# Designing a minibinder against a Chloroflexota HAD family hydrolase

The target is a hydrolase of the haloacid dehalogenase (HAD) family from Chloroflexota, and the sequence used here may be one domain of a larger protein. The site is formed mostly by loops, which carry a mixture of aromatic, aliphatic and acidic side chains.

Target sequence: MNVFFDVDYTIISVDGSLRPGVKEVFQRLVNEGHRIYIWSGMGVRWREVRYHNLEPFVSGVYEKPLDVFDDALDRLGITEEPDAVIDDFPEIVEHYGGIVCRPYFFYNPHDTEMERIYDIIKTLSSNGRPDDPAFRPGRKRPGPG

The binder is an 86-residue, three-helix miniprotein.

Starting sequence: MSKEKEEEKKEELMQYFMQLNRLYGMLMKNPKENYELLNAIIDIQNKLIKLAKGKEIDEKKVEEVKKEAKELIEKAKKELERLRAN

In silico complex, binder last:
Amino acid sequence: MNVFFDVDYTIISVDGSLRPGVKEVFQRLVNEGHRIYIWSGMGVRWREVRYHNLEPFVSGVYEKPLDVFDDALDRLGITEEPDAVIDDFPEIVEHYGGIVCRPYFFYNPHDTEMERIYDIIKTLSSNGRPDDPAFRPGRKRPGPG
Amino acid sequence: MSKEKEEEKKEELMQYFMQLNRLYGMLMKNPKENYELLNAIIDIQNKLIKLAKGKEIDEKKVEEVKKEAKELIEKAKKELERLRAN
Repeated sequence: MNVFFDVDYTIISVDGSLRPGVKEVFQRLVNEGHRIYIWSGMGVRWREVRYHNLEPFVSGVYEKPLDVFDDALDRLGITEEPDAVIDDFPEIVEHYGGIVCRPYFFYNPHDTEMERIYDIIKTLSSNGRPDDPAFRPGRKRPGPG
Repeated sequence: MSKEKEEEKKEELMQYFMQLNRLYGMLMKNPKENYELLNAIIDIQNKLIKLAKGKEIDEKKVEEVKKEAKELIEKAKKELERLRAN
């Protein structure tokens, strides 16, 4: 699956710390055949990807749409379709499908949300239906005519 | 105020921070026109962080900053709507 992760308060805190488990989960997802993309409404965040040594796991880094999601990928030049969006903001997750995660504001070594995210993705990739309330199936685009 | 209530207050403050952050991103598409709103968002976000990270919560200051954040959120939303309507 193409898995799109938001940056701020999804994988990186206000203080710039990486959420516990990000590298371990990213490694598992890549090993299981997923492609990981990073996107942000604050621009193309390669600096943060490099600072946290995430480059080995990441297939692309994009600007994220903040509203008007219809045709947003074309407008932003994003050629990969999101199969799952991981974000603390529900609206974008409800559009594309994915996981509404708990926001990560401040360093917390006991945070386990990345494992919850992984478990949901594992269920999705085995054609199961997650029953976790964080999961959103998304809205299907009308097909071209 | 209990530690649990204090933590809930801090989380509430950071929800305003997140709304302002999203609006900041939208306003940055026209930074020259939106200069004053962008600076106001940064100022309120700094206040929200200081309150959320502080060891003691001044409830009067919390309510004051929440009011400022709510007013700024509404102002930014109206400006974005006005810009789209034109």

All structures and binding effects described here are computed, and none is measured. Each candidate is made from the best design so far and compared with it. Edits are carried forward only where stated.

## Helix 1 and the aromatic loops

The first candidate, F17L/R84Y, edits helices 1 and 3, and its predicted binding is weaker. Neither it nor the starting design settles into a reliable modelled position on the target, so contacts cannot explain the loss.

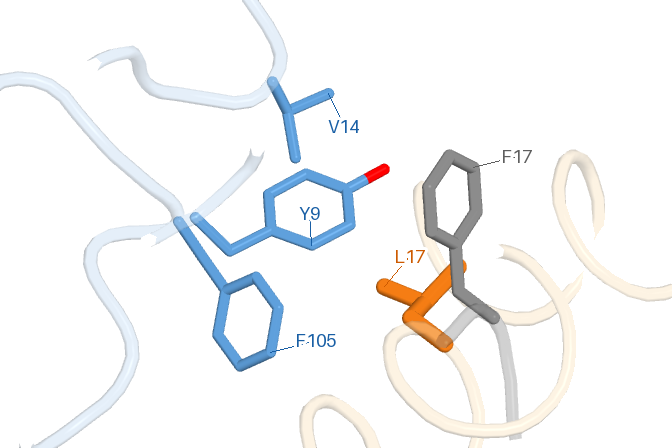
Close-up of F17L near target Tyr9, Val14 and Phe105, with the old side chain in gray, the new one in orange and target residues in blue. Only one of the repeated predictions is pictured each time, with dashes for its possible hydrogen bonds; the description keeps to bonds found in a majority of the models.

M18R/R22H, both in helix 1, is expected to enhance affinity. The binder now has a well-defined placement. Its Arg18 forms a salt bridge with target Asp88 and lies against Phe105, while its His22 hydrogen-bonds to the backbone of target Leu66 and touches Leu66 and Phe89. Arginine suits an acid beside an aromatic ring, offering both charge and a flat surface, but neither edit can be credited alone. Both are carried forward.

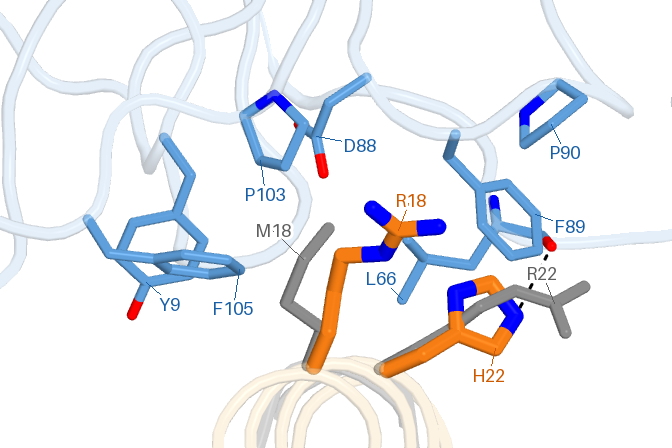
M18R/R22H, shown with target residues including Leu66, Asp88, Phe89 and Phe105.

M14V, also in helix 1, is predicted to be strongly deleterious. Binder Met14 rests against target Phe105 and Phe106, and with valine the complex can no longer be modelled reliably. A short, branched side chain probably cannot reach across these rings as flexible methionine does, and valine is also less suited to a helix.

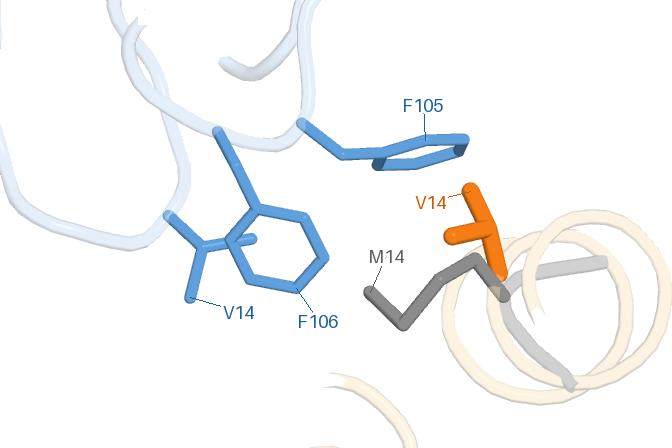
M14V, overlaid on the earlier design's pose beside target Val14, Phe105 and Phe106.

M14A/A52F brings a large predicted loss. It shrinks binder Met14 and enlarges Ala52 in helix 2, both of which touch target Phe106, and the placement again becomes uncertain. Extra bulk on one helix does not appear to make up for its removal from the other, though this candidate cannot separate the two effects.

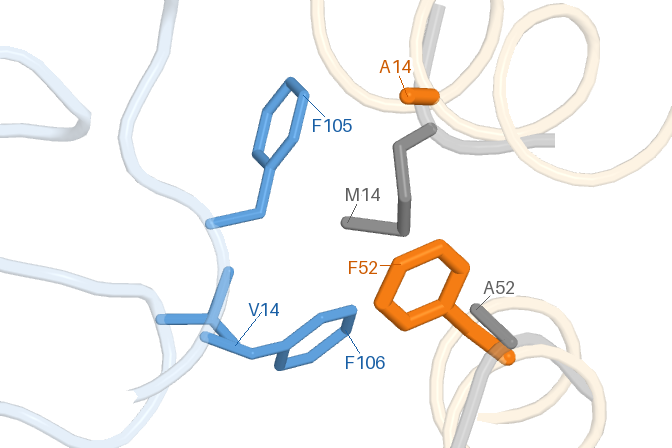
M14A/A52F, overlaid on the earlier design's pose beside target Val14, Phe105 and Phe106.

## The Leu66 loop and the flanking helices

G25A, farther along helix 1, is expected to help. Binder Gly25 only grazes target Gly41, Met42 and Leu66, whereas alanine sits against Leu66. The methyl group probably adds nonpolar contact while steadying the helix. Binder Ile49 loses its contact with target Val14, but the net effect is favorable and Ala25 is kept.

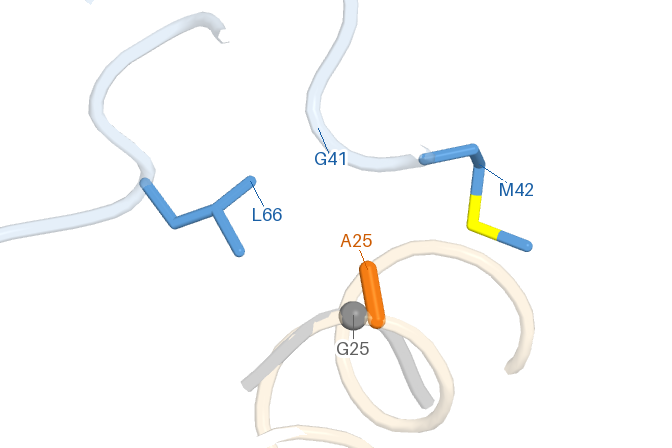
G25A beside target Gly41, Met42 and Leu66.

K29R, near the end of helix 1, is predicted to be neutral. Binder Lys29 forms a salt bridge with target Glu63, and arginine pairs with Asp67 instead, while binder Ile49 regains target Val14. Exchanging one acidic partner for another seems an even trade, and lysine stays.

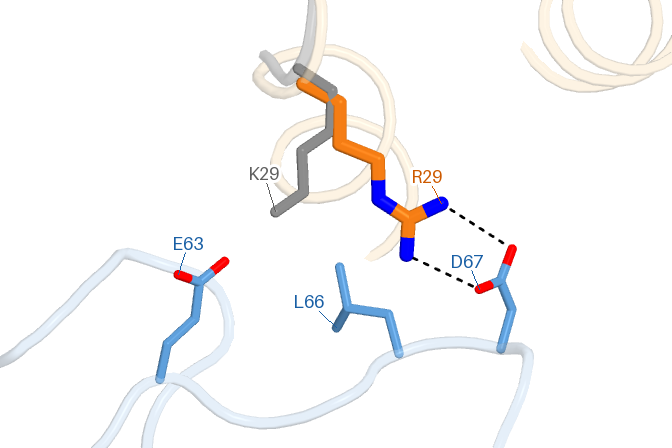
K29R with target Glu63, Leu66 and Asp67.

With A52F alone, predicted binding is weaker. The small Ala52 of helix 2 fits against target Phe106, and phenylalanine leaves the binder without a dependable placement. There is probably too little room for another ring here.

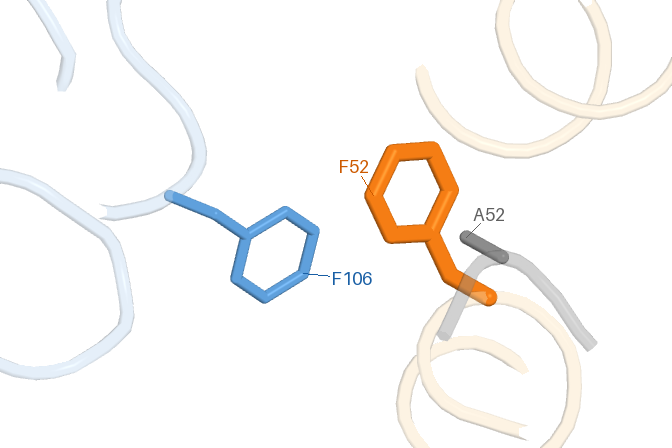
A52F next to target Phe106.

K53V, at the neighboring position in helix 2, is expected to reduce affinity. Binder Lys53 both touches target Phe106 and forms a salt bridge with Asp15. Valine keeps only the nonpolar contact, so the loss may reflect the missing charge, along with a poorer fit to the helix.

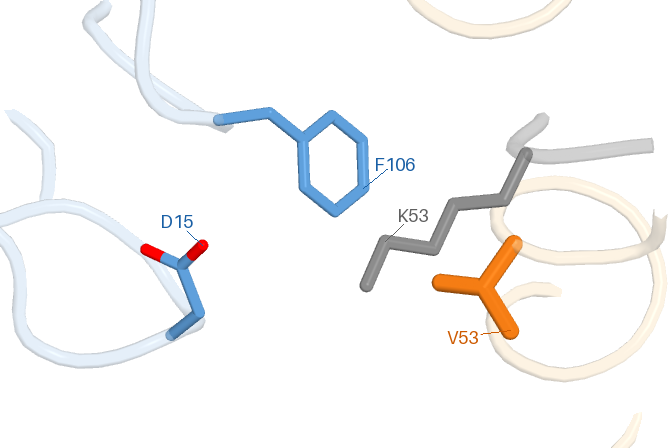
K53V with target Asp15 and Phe106.

R84Y alone, at the end of helix 3, is expected to hurt. Binder Arg84 forms a salt bridge with target Asp67, which tyrosine merely brushes. An uncharged ring is presumably a poor substitute beside this acid.

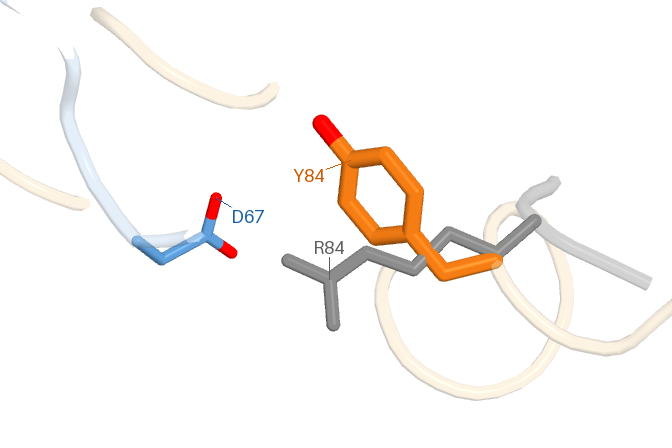
R84Y near target Asp67.

A25L leaves predicted binding about the same. Where binder Ala25 touches target Leu66, leucine also reaches Gly41 and Met42, but binder Tyr24 loses its own contact with Met42. The added bulk seems to redistribute contact without improving it, so alanine remains.

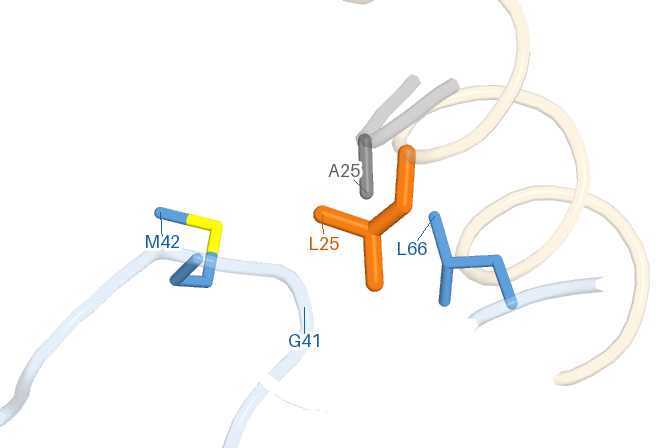
A25L among target Gly41, Met42 and Leu66.

## Around Asp8, Tyr9 and Met42

N21H, in the middle of helix 1, is predicted to be beneficial. Binder Asn21 touches only target Tyr9. Histidine retains that contact, extends to Asp8 and Met42, and hydrogen-bonds to Asp8. Its polar ring plausibly suits a spot where an acid adjoins nonpolar surface, and the edit joins the best design so far.

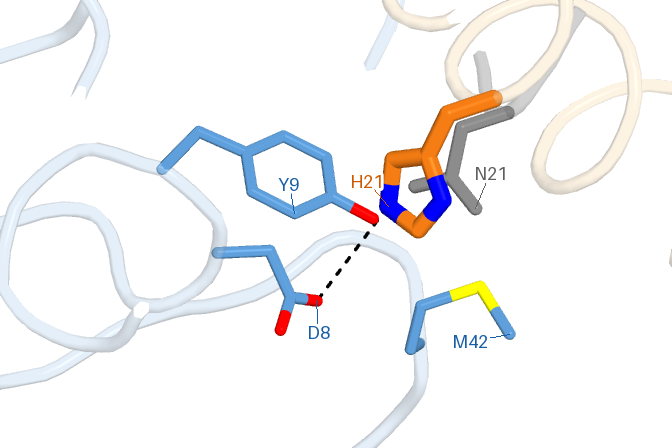
N21H with target Asp8, Tyr9 and Met42.

Y24F, one turn along, is expected to leave affinity essentially unchanged. Either binder ring lies against target Met42, suggesting that the hydroxyl contributes little. Tyr24 is retained.

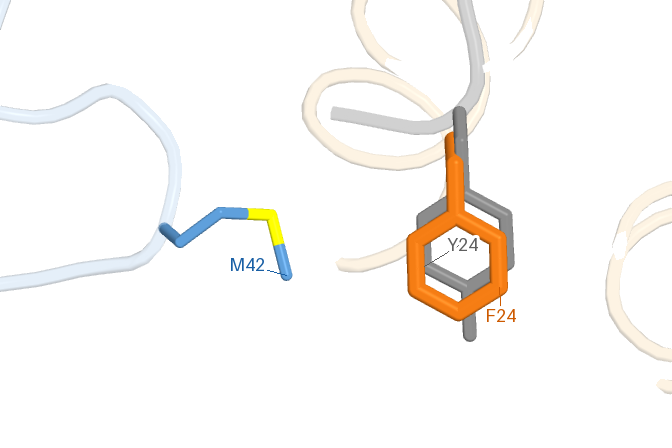
Y24F beside target Met42.

H21M gives a predicted loss. Methionine still touches target Tyr9 but gives up the hydrogen bond to Asp8 and the contacts with Asp8 and Met42. Binder Ala25 picks up target Gly41, which does not compensate. Since asparagine also fares worse than histidine, this position seems to need ring shape and hydrogen bonding together.

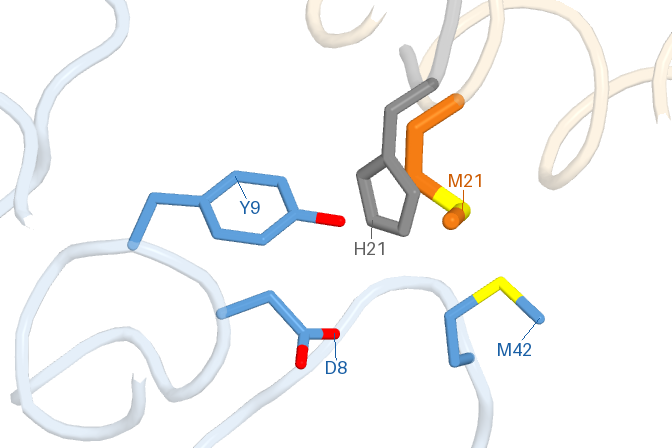
H21M with target Asp8, Tyr9 and Met42.

## From Tyr9 to Phe105, and the Asp67 edge

F17K, in helix 1, is expected to reduce affinity. Binder Phe17 nestles against target Tyr9 and Val14, and lysine trades that packing for a hydrogen bond to Tyr9. Binder Arg18 gains contact with target Tyr9, and binder Ala25 with target Gly41, yet these apparently cannot replace the ring.

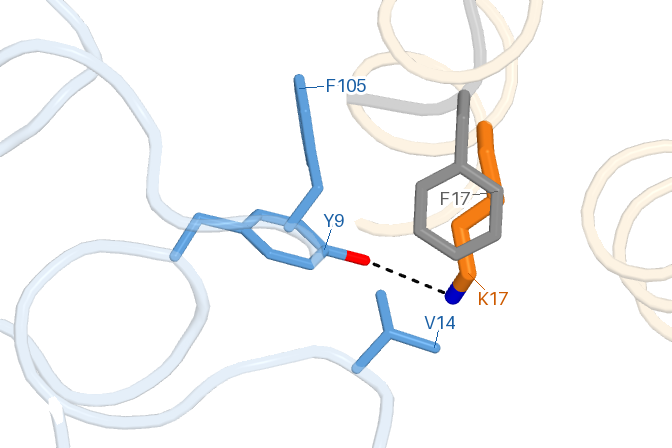
F17K near target Tyr9, Val14 and Phe105.

For M14F/F17I, predicted binding is much weaker. Beforehand, binder Met14 meets target Phe105 and Phe106, and binder Phe17 meets target Tyr9 and Val14. Afterward, no reliable placement is found. Both replacements are hydrophobic, which suggests that shape matters, but either or both could be responsible.

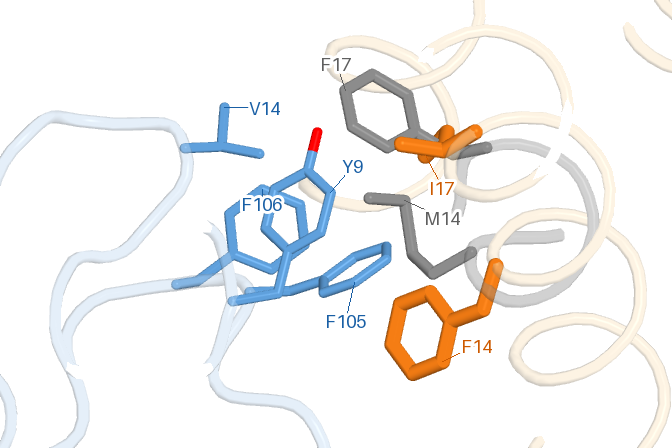
M14F/F17I with target Tyr9, Val14, Phe105 and Phe106.

R84I, in helix 3, is predicted to be deleterious. Isoleucine loses the salt bridge with target Asp67 and makes no lasting contact of its own, and binder Met26 also loses touch with Asp67. As with tyrosine, removal of the positive charge is a likely cause.

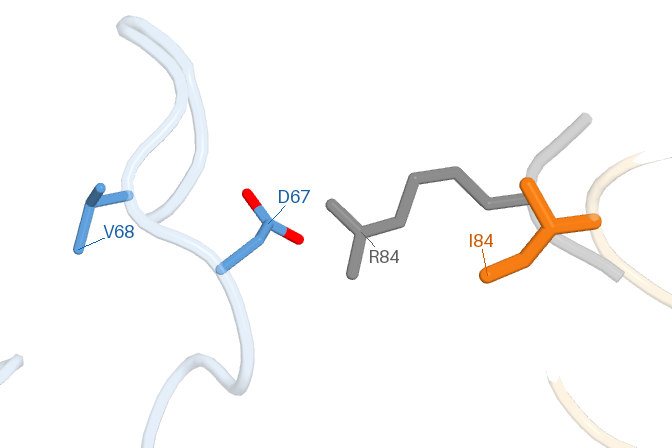
R84I near target Asp67 and Val68.

F17H yields a predicted gain. Histidine preserves the contacts that binder Phe17 makes with target Tyr9 and Val14 and adds a hydrogen bond to Tyr9. Nearby, binder Glu11 reaches target Phe105, and binder Arg18 reaches target Tyr9 and Pro103. Histidine seems to combine the packing of phenylalanine with the hydrogen bonding of lysine, and it is carried forward.

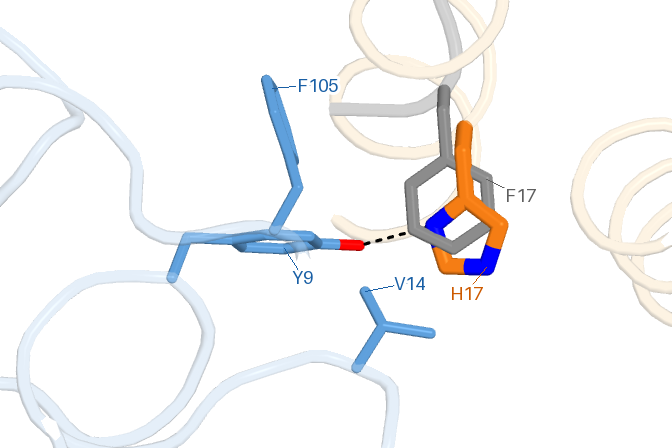
F17H near target Tyr9, Val14 and Phe105.

Q15E, in helix 1, is predicted to be neutral. Glutamine and glutamate both lie against target Phe105. Binder Glu11 loses its contact with that ring, and binder Lys53 loses its salt bridge with target Asp15. The contacts do not explain why this costs nothing, and they caution against treating that bridge as essential. Gln15 stays.

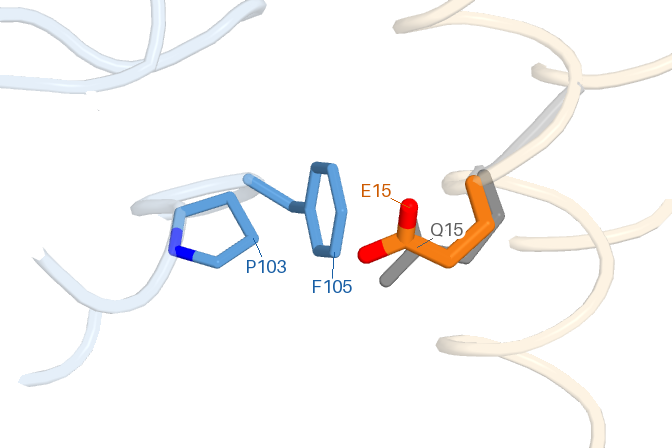
Q15E beside target Pro103 and Phe105.

## The interface as a whole

The best design overall carries F17H/M18R/N21H/R22H/G25A, all in helix 1. Its predicted binding is far stronger than that of the starting design, and its interface is modelled with confidence.

Final sequence: MSKEKEEEKKEELMQYHRQLHHLYAMLMKNPKENYELLNAIIDIQNKLIKLAKGKEIDEKKVEEVKKEAKELIEKAKKELERLRAN

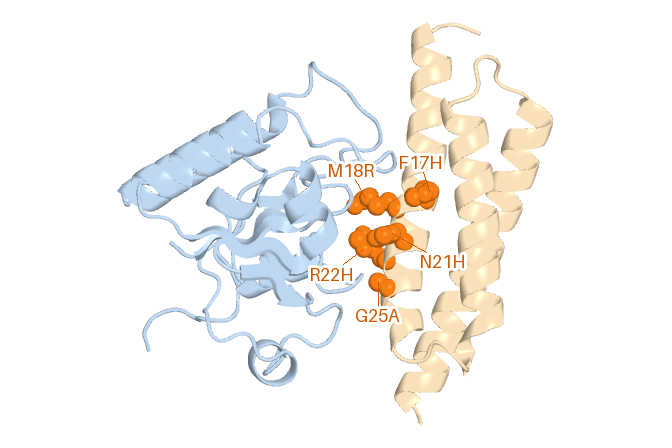
The whole final complex, with the target in pale blue, the binder in pale orange and side chains that differ from the start as orange spheres.

The predictions favor a binder whose first helix carries most of the interface. At binder position 14 they favor methionine, against target Val14, Phe105 and Phe106. At binder positions 17 and 21 they favor histidine, a ring that can both pack and hydrogen-bond, to target Tyr9 and Asp8 respectively. Binder Arg18 and His22 are supported as a pair, with Arg18 engaging target Asp88 and His22 touching target Phe89 in the final model.

Alanine is enough at binder position 25, beside target Gly41 and Leu66, and position 52 appears to need a small side chain against target Phe106. Around the edges, the predictions favor keeping binder Lys53 and Arg84, although Arg84 is not among the final model's contacts. There is latitude for tyrosine or phenylalanine at binder position 24, glutamine or glutamate at 15, and lysine or arginine at 29.

The changes to avoid, by these predictions, are shortening binder Met14, crowding position 52, replacing the rings at 17 and 21 with flexible chains, returning to glycine at 25, and exchanging the positive charges at 53 and 84 for hydrophobic side chains.